Shaping a nanobody against holo-[acyl-carrier-protein] synthase

This site on holo-[acyl-carrier-protein] synthase from Planctomycetota posed a problem of mixed chemistry. Its largely helical surface set aromatic and aliphatic side chains among acidic and basic ones, so a binder had to cover the greasy parts while accommodating the charges. All structures and outcomes here were computed, and none was checked by experiment.

The target sequence: MFFLQSFRGVKVYIGIDLVEVGRIRDLFTRHESFLGRIYTPKEVEYSLSKRNKFEHLAARFAIKEAVVKALGTGMKWTDIELLNDPSGRPYLKLHGRAKELANEKGIHTWDVSITHTKEHAVGQVLLMPGISSR

The starting nanobody, numbered sequentially rather than by an antibody scheme: QVQLVETGGGLVQAGGSLRLSCAASGNISSVQMYGWYRQAPGKQRELVAAIFKGGRIFYADSVQGRFTISRDNAKNAVYLQMNSLTPEDTAVYFCNALAVSPRGGGPSYDYWGQGTQVTVSS

Computed backbone of the complex, before any changes:
């Protein structure tokens, strides 16, 4: 019953964050370096190509905060990257210290969900050990 | 309001270079970012390069190392130097200015030029 024990013993790490889109616009205006400190080049390229640029930036920020809530601190913001597949579906990549922290906690599988309006973005992340037999 | 006027487009052979210019006028004090975007036939408009008020620069992966964005604050002009051009760079290039309200929750405004055609022949 190894499968049942793995399922019943799975430690799940959960993070969620709500971000005001107006706060992201404000950071953009007041702190000229914030984009490079927070977002990867691909995240900037994607978000700035959209009509609702700040909603997309806010959603990415919310996911980064959600990962920090789930994994703890010590990561660079750019270690947490939210990308989109060709269908437009978001997916999470972890780099550097974030990836190391996930490995230390036995985390090999994760998923994300995002939603946003003109005023707010919400990001949720679920991180768990993979159910892998090989 | 911000007005943007692009110049410098044209026809060039593959491997060649062009320099695009964008003159900005009007109420430009609220502009936080200038950008160059391009749109090829049948494709969505995409970011090529951006330069921020504080000097930070971003490039799309497809142009990194070949294109250089710069600005002249005295002339309120933004430039795109395009080197090692390929037919895949053929597009209408648009200058963009992103004005952002300093108050949180306020609107942001994109201003666009009329575009300049760049055609790269093989």
């Amino acid at each position: 019953m190894f499968f049942l024990q793995s399922f019943r013993g799975v430690k799940v790490y959960i993070g969620i964050d709500l971000v005001e889109v107006g706060r992201i616009r404000d950071l953009f205006t007041r702190h000229e370096s914030f984009l490079g400190r927070i977002y990867t080049p691909k995240e900037v390229e994607y978000s700035l190509s959209k009509r609702n640029k700040f909603e997309h930036l806010a959603a990415r920020f919310a996911i980064k905060e959600a990962v920090v809530k789930a994994l703890g601190t010590g990561m660079k913001w750019t270690d947490i990257e939210l990308l989109n597949d060709p269908s437009g579906r978001p997916y999470l990549k972890l780099h550097g210290r974030a990836k190391e922290l996930a490995n230390e906690k036995g985390i090999h599988t994760w998923d994300v969900s995002i939603t946003h309006t003109k005023e707010h973005a919400v990001g949720q992340v679920l991180l768990m050990p993979g159910i892998s037999s090989r | 309001q911000v007005q943007l006027v692009e110049t410098g487009g044209g026809l060039v052979q593959a491997g060649g270079s062009l320099r695009l210019s964008c003159a900005a006028s009007g109420n430009i004090s609220s502009v936080q970012m200038y950008g160059w975007y391009r749109q090829a036939p049948g494709k969505q408009r995409e970011l090529v390069a951006a330069i921020f008020k504080g000097g930070r620069i971003f490039y799309a992966d497809s142009v990194q190392g070949r294109f250089t964005i710069s600005r002249d604050n005295a002339k309120n002009a933004v430039y795109l130097q395009m080197n090692s051009l390929t037919p895949e760079d053929t597009a209408v290039y648009f200058c963009n200015a992103l004005a952002v309200s300093p108050r949180g929750g306020g609107p942001s405004y994109d201003y666009w030029g009329q575009g300049t055609q760049v055609t790269v022949s093989s």

At the outset, the binder's CDR1 and CDR3 gathered around target Phe28, CDR2 covered target Leu35 and Val44, and the framework met target Leu48. Each step was compared with the incumbent, the best design up to that point.

The first step, Ser101→Tyr in CDR3, likely tied with the incumbent on binding and was not kept. The serine had only grazed target Thr29, and the tyrosine found no lasting partner. Binder Arg56 gained a backbone hydrogen bond to target Glu32, without evident benefit.

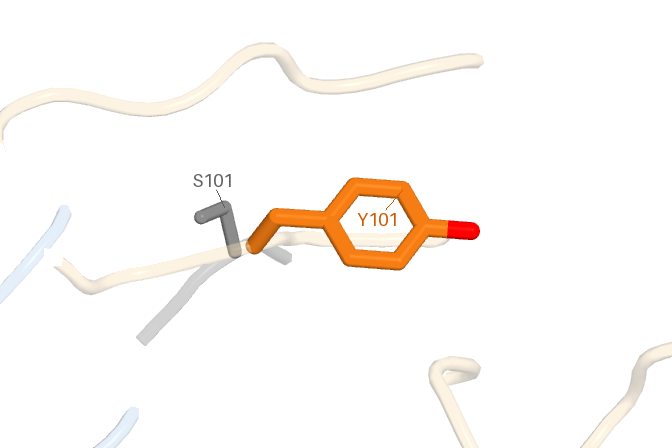
Ser101→Tyr, with the old side chain gray and the new one orange; target residues, blue in the close-ups, are too distant to appear here. Here and below, any dashes link polar atoms that lie close in one sampled model; some don't hold up in repeat predictions, and the text doesn't count them.

Lys53→Ala in CDR2 made the predicted interaction much weaker. The binder's lysine had only brushed target Glu32, yet without it the model could not settle on a pose. Lost charge attraction may have mattered, but so light a contact hardly explained the result.

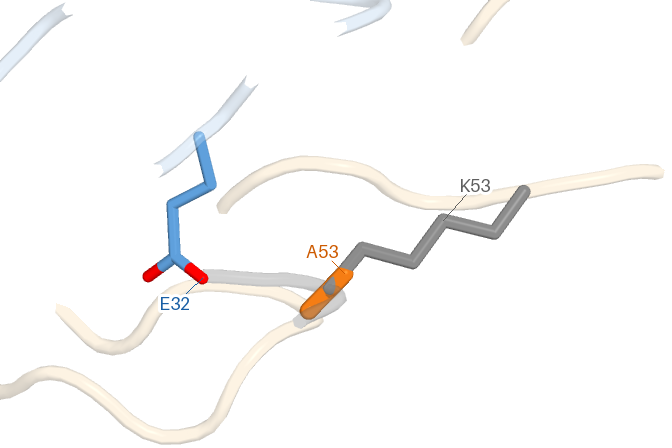
Lys53→Ala beside target Glu32.

With Arg56→Leu in CDR2 and Gly106→Lys and Ser108→Leu in CDR3, the binder was predicted to underperform the incumbent badly. Originally these positions had rested on target Gly36, skimmed target Arg25 and packed against target Phe54, respectively. No reliable pose emerged, and the damage could not be assigned to one substitution.

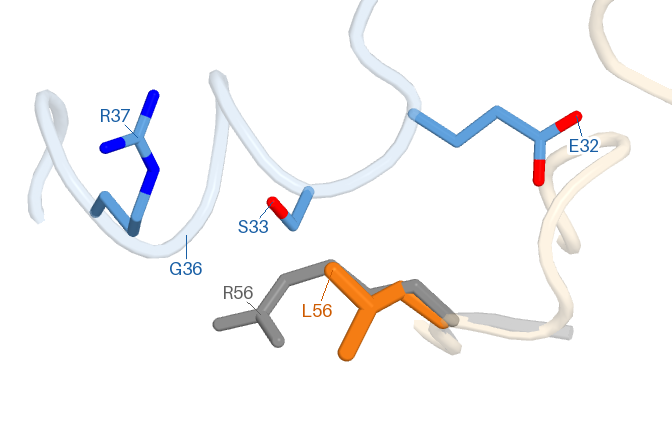
Arg56→Leu, overlaid on the earlier pose, with target Glu32, Ser33, Gly36 and Arg37.

Phe52→Ser, Gly54→Glu and Phe58→Ile, all in CDR2, likely lost heavily on binding. Binder Phe52 had covered target Phe28 and Leu35, binder Phe58 had covered target Leu35 and Val44, and the glycine backbone had hydrogen-bonded to target Glu32. The variant had no dependable placement. Removing both rings and adding an acid near a glutamate were plausible but inseparable causes.

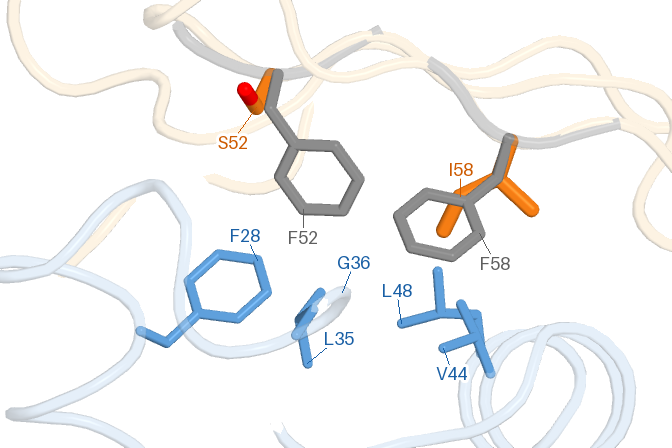
Phe58→Ile and Phe52→Ser, overlaid on the earlier pose, with target Phe28, Leu35, Gly36, Val44 and Leu48.

Leu98→Phe in CDR3 left the modelled interaction neither stronger nor weaker, and the incumbent stayed. The ring kept the leucine's packing against target Phe28 and Phe54 and also reached target Lys53, while binder Val100 slipped off Phe28. Either hydrophobic side chain apparently served this aromatic patch.

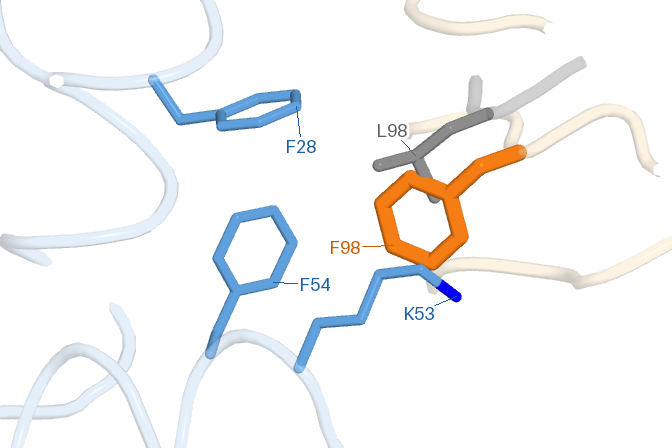
Leu98→Phe with target Phe28, Lys53 and Phe54.

Carrying Phe58→Thr alone, the binder was expected to underperform the incumbent. The ring had lain against target Leu35 and Val44, and with threonine no convincing pose was found. A short, partly polar side chain probably could not cover those aliphatic groups.

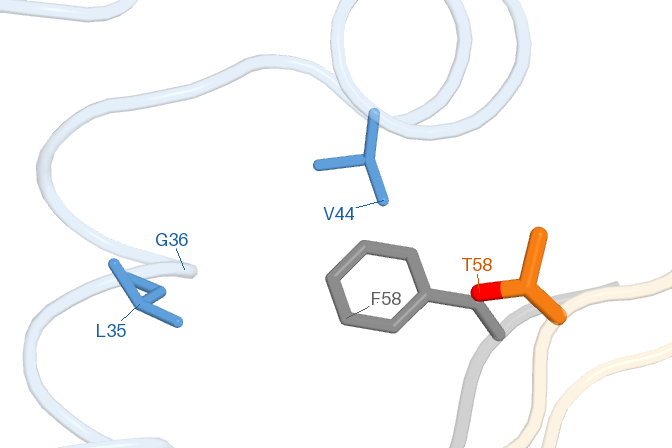
Phe58→Thr with target Leu35, Gly36 and Val44.

Gln32→Lys in CDR1 likely won on binding by a wide margin, and became the incumbent. The glutamine had packed against target Phe28, whereas the lysine merely approached target Thr29. Binder Phe52 picked up target Glu32, and binder Val100 left target Phe28 and Phe54. No new salt bridge appeared, and these contacts did not account for the gain.

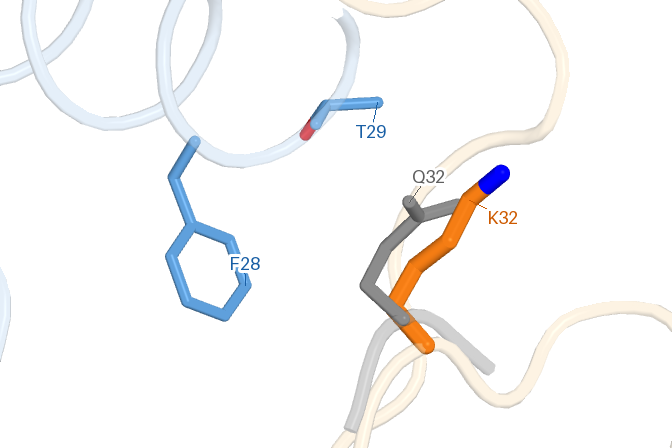
Gln32→Lys with target Phe28 and Thr29.

Phe52→Ile, Phe58→Asp and Gly106→Gln made the computed interaction far weaker. The rings had between them covered target Phe28, Glu32, Leu35 and Val44, and the glycine backbone had hydrogen-bonded to target Arg25. The model offered no trustworthy pose. Aspartate seemed a poor match for the hydrophobic surface under binder position 58, though its share was not isolated.

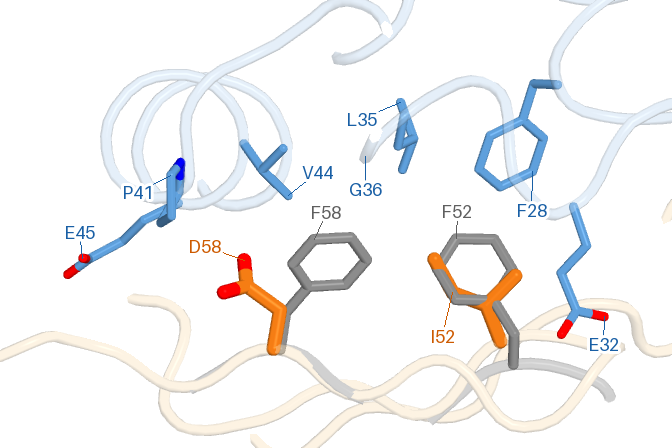
Phe58→Asp and Phe52→Ile, overlaid on the earlier pose, with target Phe28, Glu32, Leu35, Gly36, Pro41, Val44 and Glu45.

With Phe52→Thr in place, the binder was predicted to outperform the incumbent, and replaced it. Threonine gave up the ring's packing against target Phe28, Glu32 and Leu35, retaining only a glancing contact with Glu32. Meanwhile, binder Lys32 and Val100 settled onto Phe28. Removing bulk may have let CDR1 and CDR3 close around that target ring.

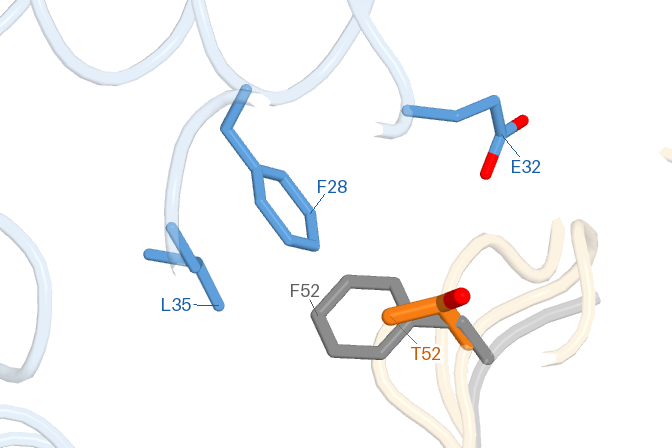
Phe52→Thr with target Phe28, Glu32 and Leu35.

Met33→Ala in CDR1, together with Val100→Gly and Ser108→Ala in CDR3, likely lost by a large margin. The methionine had bridged target Phe28 and Leu48, the valine had met target Phe28 and Thr29, and the serine had lain against target Phe54. No credible pose remained, perhaps because too much packing was removed at once.

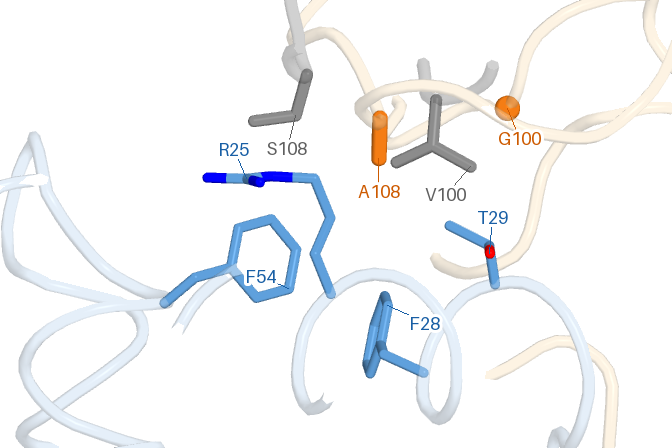
Ser108→Ala and Val100→Gly with target Arg25, Phe28, Thr29 and Phe54.

Arg56→Asp, Val100→Ser and Gly104→Pro made the predicted interaction stronger, and all three entered the incumbent. Binder Ser100 gave up the valine's contact with target Phe28 but stayed against target Thr29 and hydrogen-bonded to it, a natural pairing of small hydroxyl side chains. The aspartate only skirted target Glu32, Ser33 and Gly36, and the proline, like the glycine, grazed target Asp26. Binder Phe58 gained packing on Gly36, where the arginine had rested, while backbone hydrogen bonds to target Glu32 and Arg25 disappeared. The credit belonged to the set.

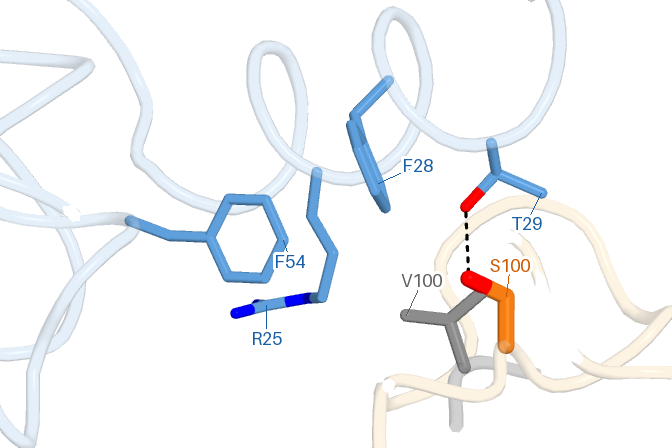
Val100→Ser with target Arg25, Phe28, Thr29 and Phe54.

Given Gly106→Pro, the binder was expected to fall short of the incumbent. The glycine had lightly touched target Arg25 and Asp26, but the proline held no persistent contact, and binder Ser100 lost its hydrogen bond to target Thr29. Proline's constrained backbone may have reshaped CDR3.

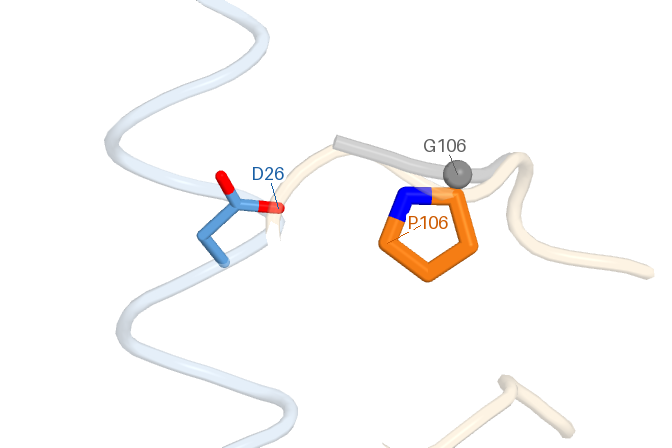
Gly106→Pro near target Asp26.

Leu98→Asp likely lost on binding. The aspartate formed a salt bridge with target Lys53 but abandoned the leucine's packing against target Phe28 and Phe54. Since phenylalanine had been tolerated here, hydrophobic cover seemed worth more than the added ion pair.

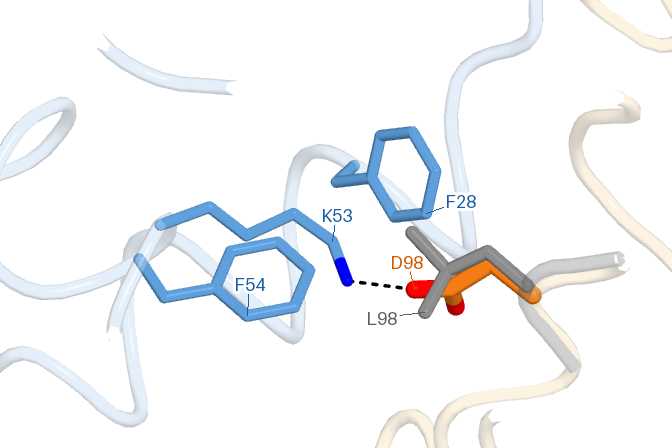
Leu98→Asp with target Phe28, Lys53 and Phe54.

Thr52→Ser, Phe58→Tyr and Gly106→Met made the modelled interaction much weaker. The serine and methionine remained peripheral, near target Glu32 and Arg25, respectively. The tyrosine hydrogen-bonded to the backbone of target Gly36 and packed against target Pro41 and Val44, but left Leu35. The framework lost its backbone hydrogen bonds to target Ser49 and Glu45, and binder Ala60 came off Glu45. This suggested a shifted binder, although no single substitution could be blamed.

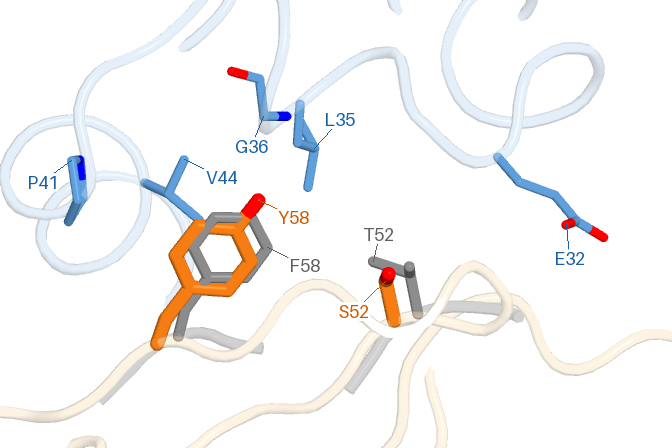
Phe58→Tyr and Thr52→Ser with target Glu32, Leu35, Gly36, Pro41 and Val44.

With Phe58→Val, the binder was predicted to trail the incumbent. Valine kept target Val44 and met target Pro41 and Glu45, but lost the ring's contacts with Leu35 and Gly36, while binder Ala60 lost Glu45. Taken with the threonine result, this implied that the position needed reach as well as hydrophobicity.

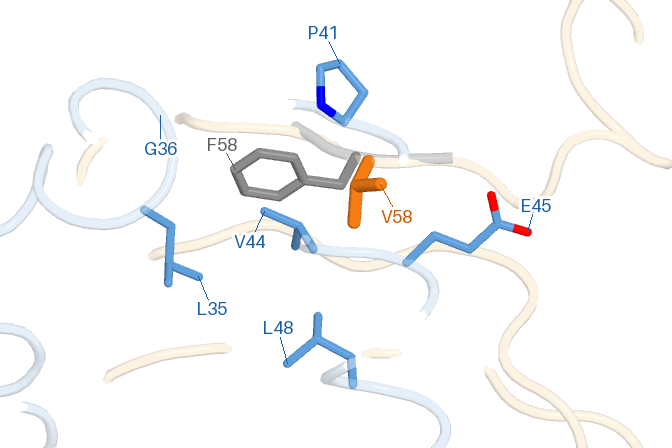
Phe58→Val with target Leu35, Gly36, Pro41, Val44, Glu45 and Leu48.

The best design overall carried Gln32→Lys, Phe52→Thr, Arg56→Asp, Val100→Ser and Gly104→Pro. Its interface was modelled with confidence, and it was predicted to bind far better than the starting nanobody.

Its sequence: QVQLVETGGGLVQAGGSLRLSCAASGNISSVKMYGWYRQAPGKQRELVAAITKGGDIFYADSVQGRFTISRDNAKNAVYLQMNSLTPEDTAVYFCNALASSPRPGGPSYDYWGQGTQVTVSS

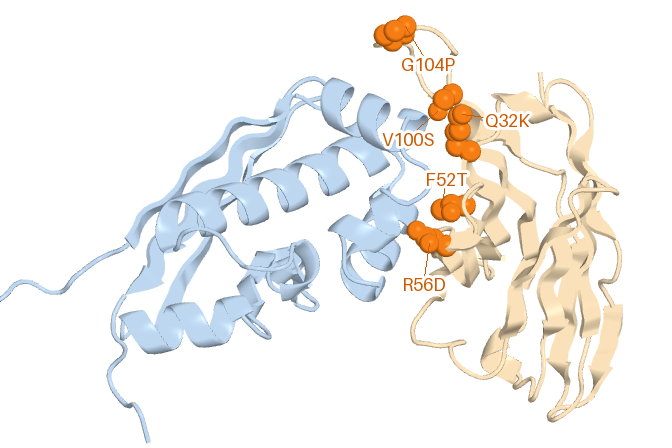
The final complex, with the target pale blue, the binder pale orange and the side chains that differ from the start as orange spheres.

The predictions favored a hydrophobic centre: binder Phe58 across target Leu35, Gly36 and Val44, leucine or phenylalanine at binder position 98 against target Phe28 and Phe54, and binder Met33, never tested alone, spanning target Phe28, Leu35 and Leu48. Around it, the preferred design hydrogen-bonded through binder Tyr37, Leu47 and Asp61 to target Leu48, Ser49 and Glu45, and paired binder Asp110 with target Lys53, although these positions were never varied.

On the binder, the predictions also favored lysine at 32, the smaller threonine over phenylalanine at 52, and retaining Lys53. Serine at 100, facing target Thr29, was supported only in company with Asp56 and Pro104. They argued against shrinking binder Phe58, putting proline at 106, or trading the hydrophobic packing at 98 for a salt bridge.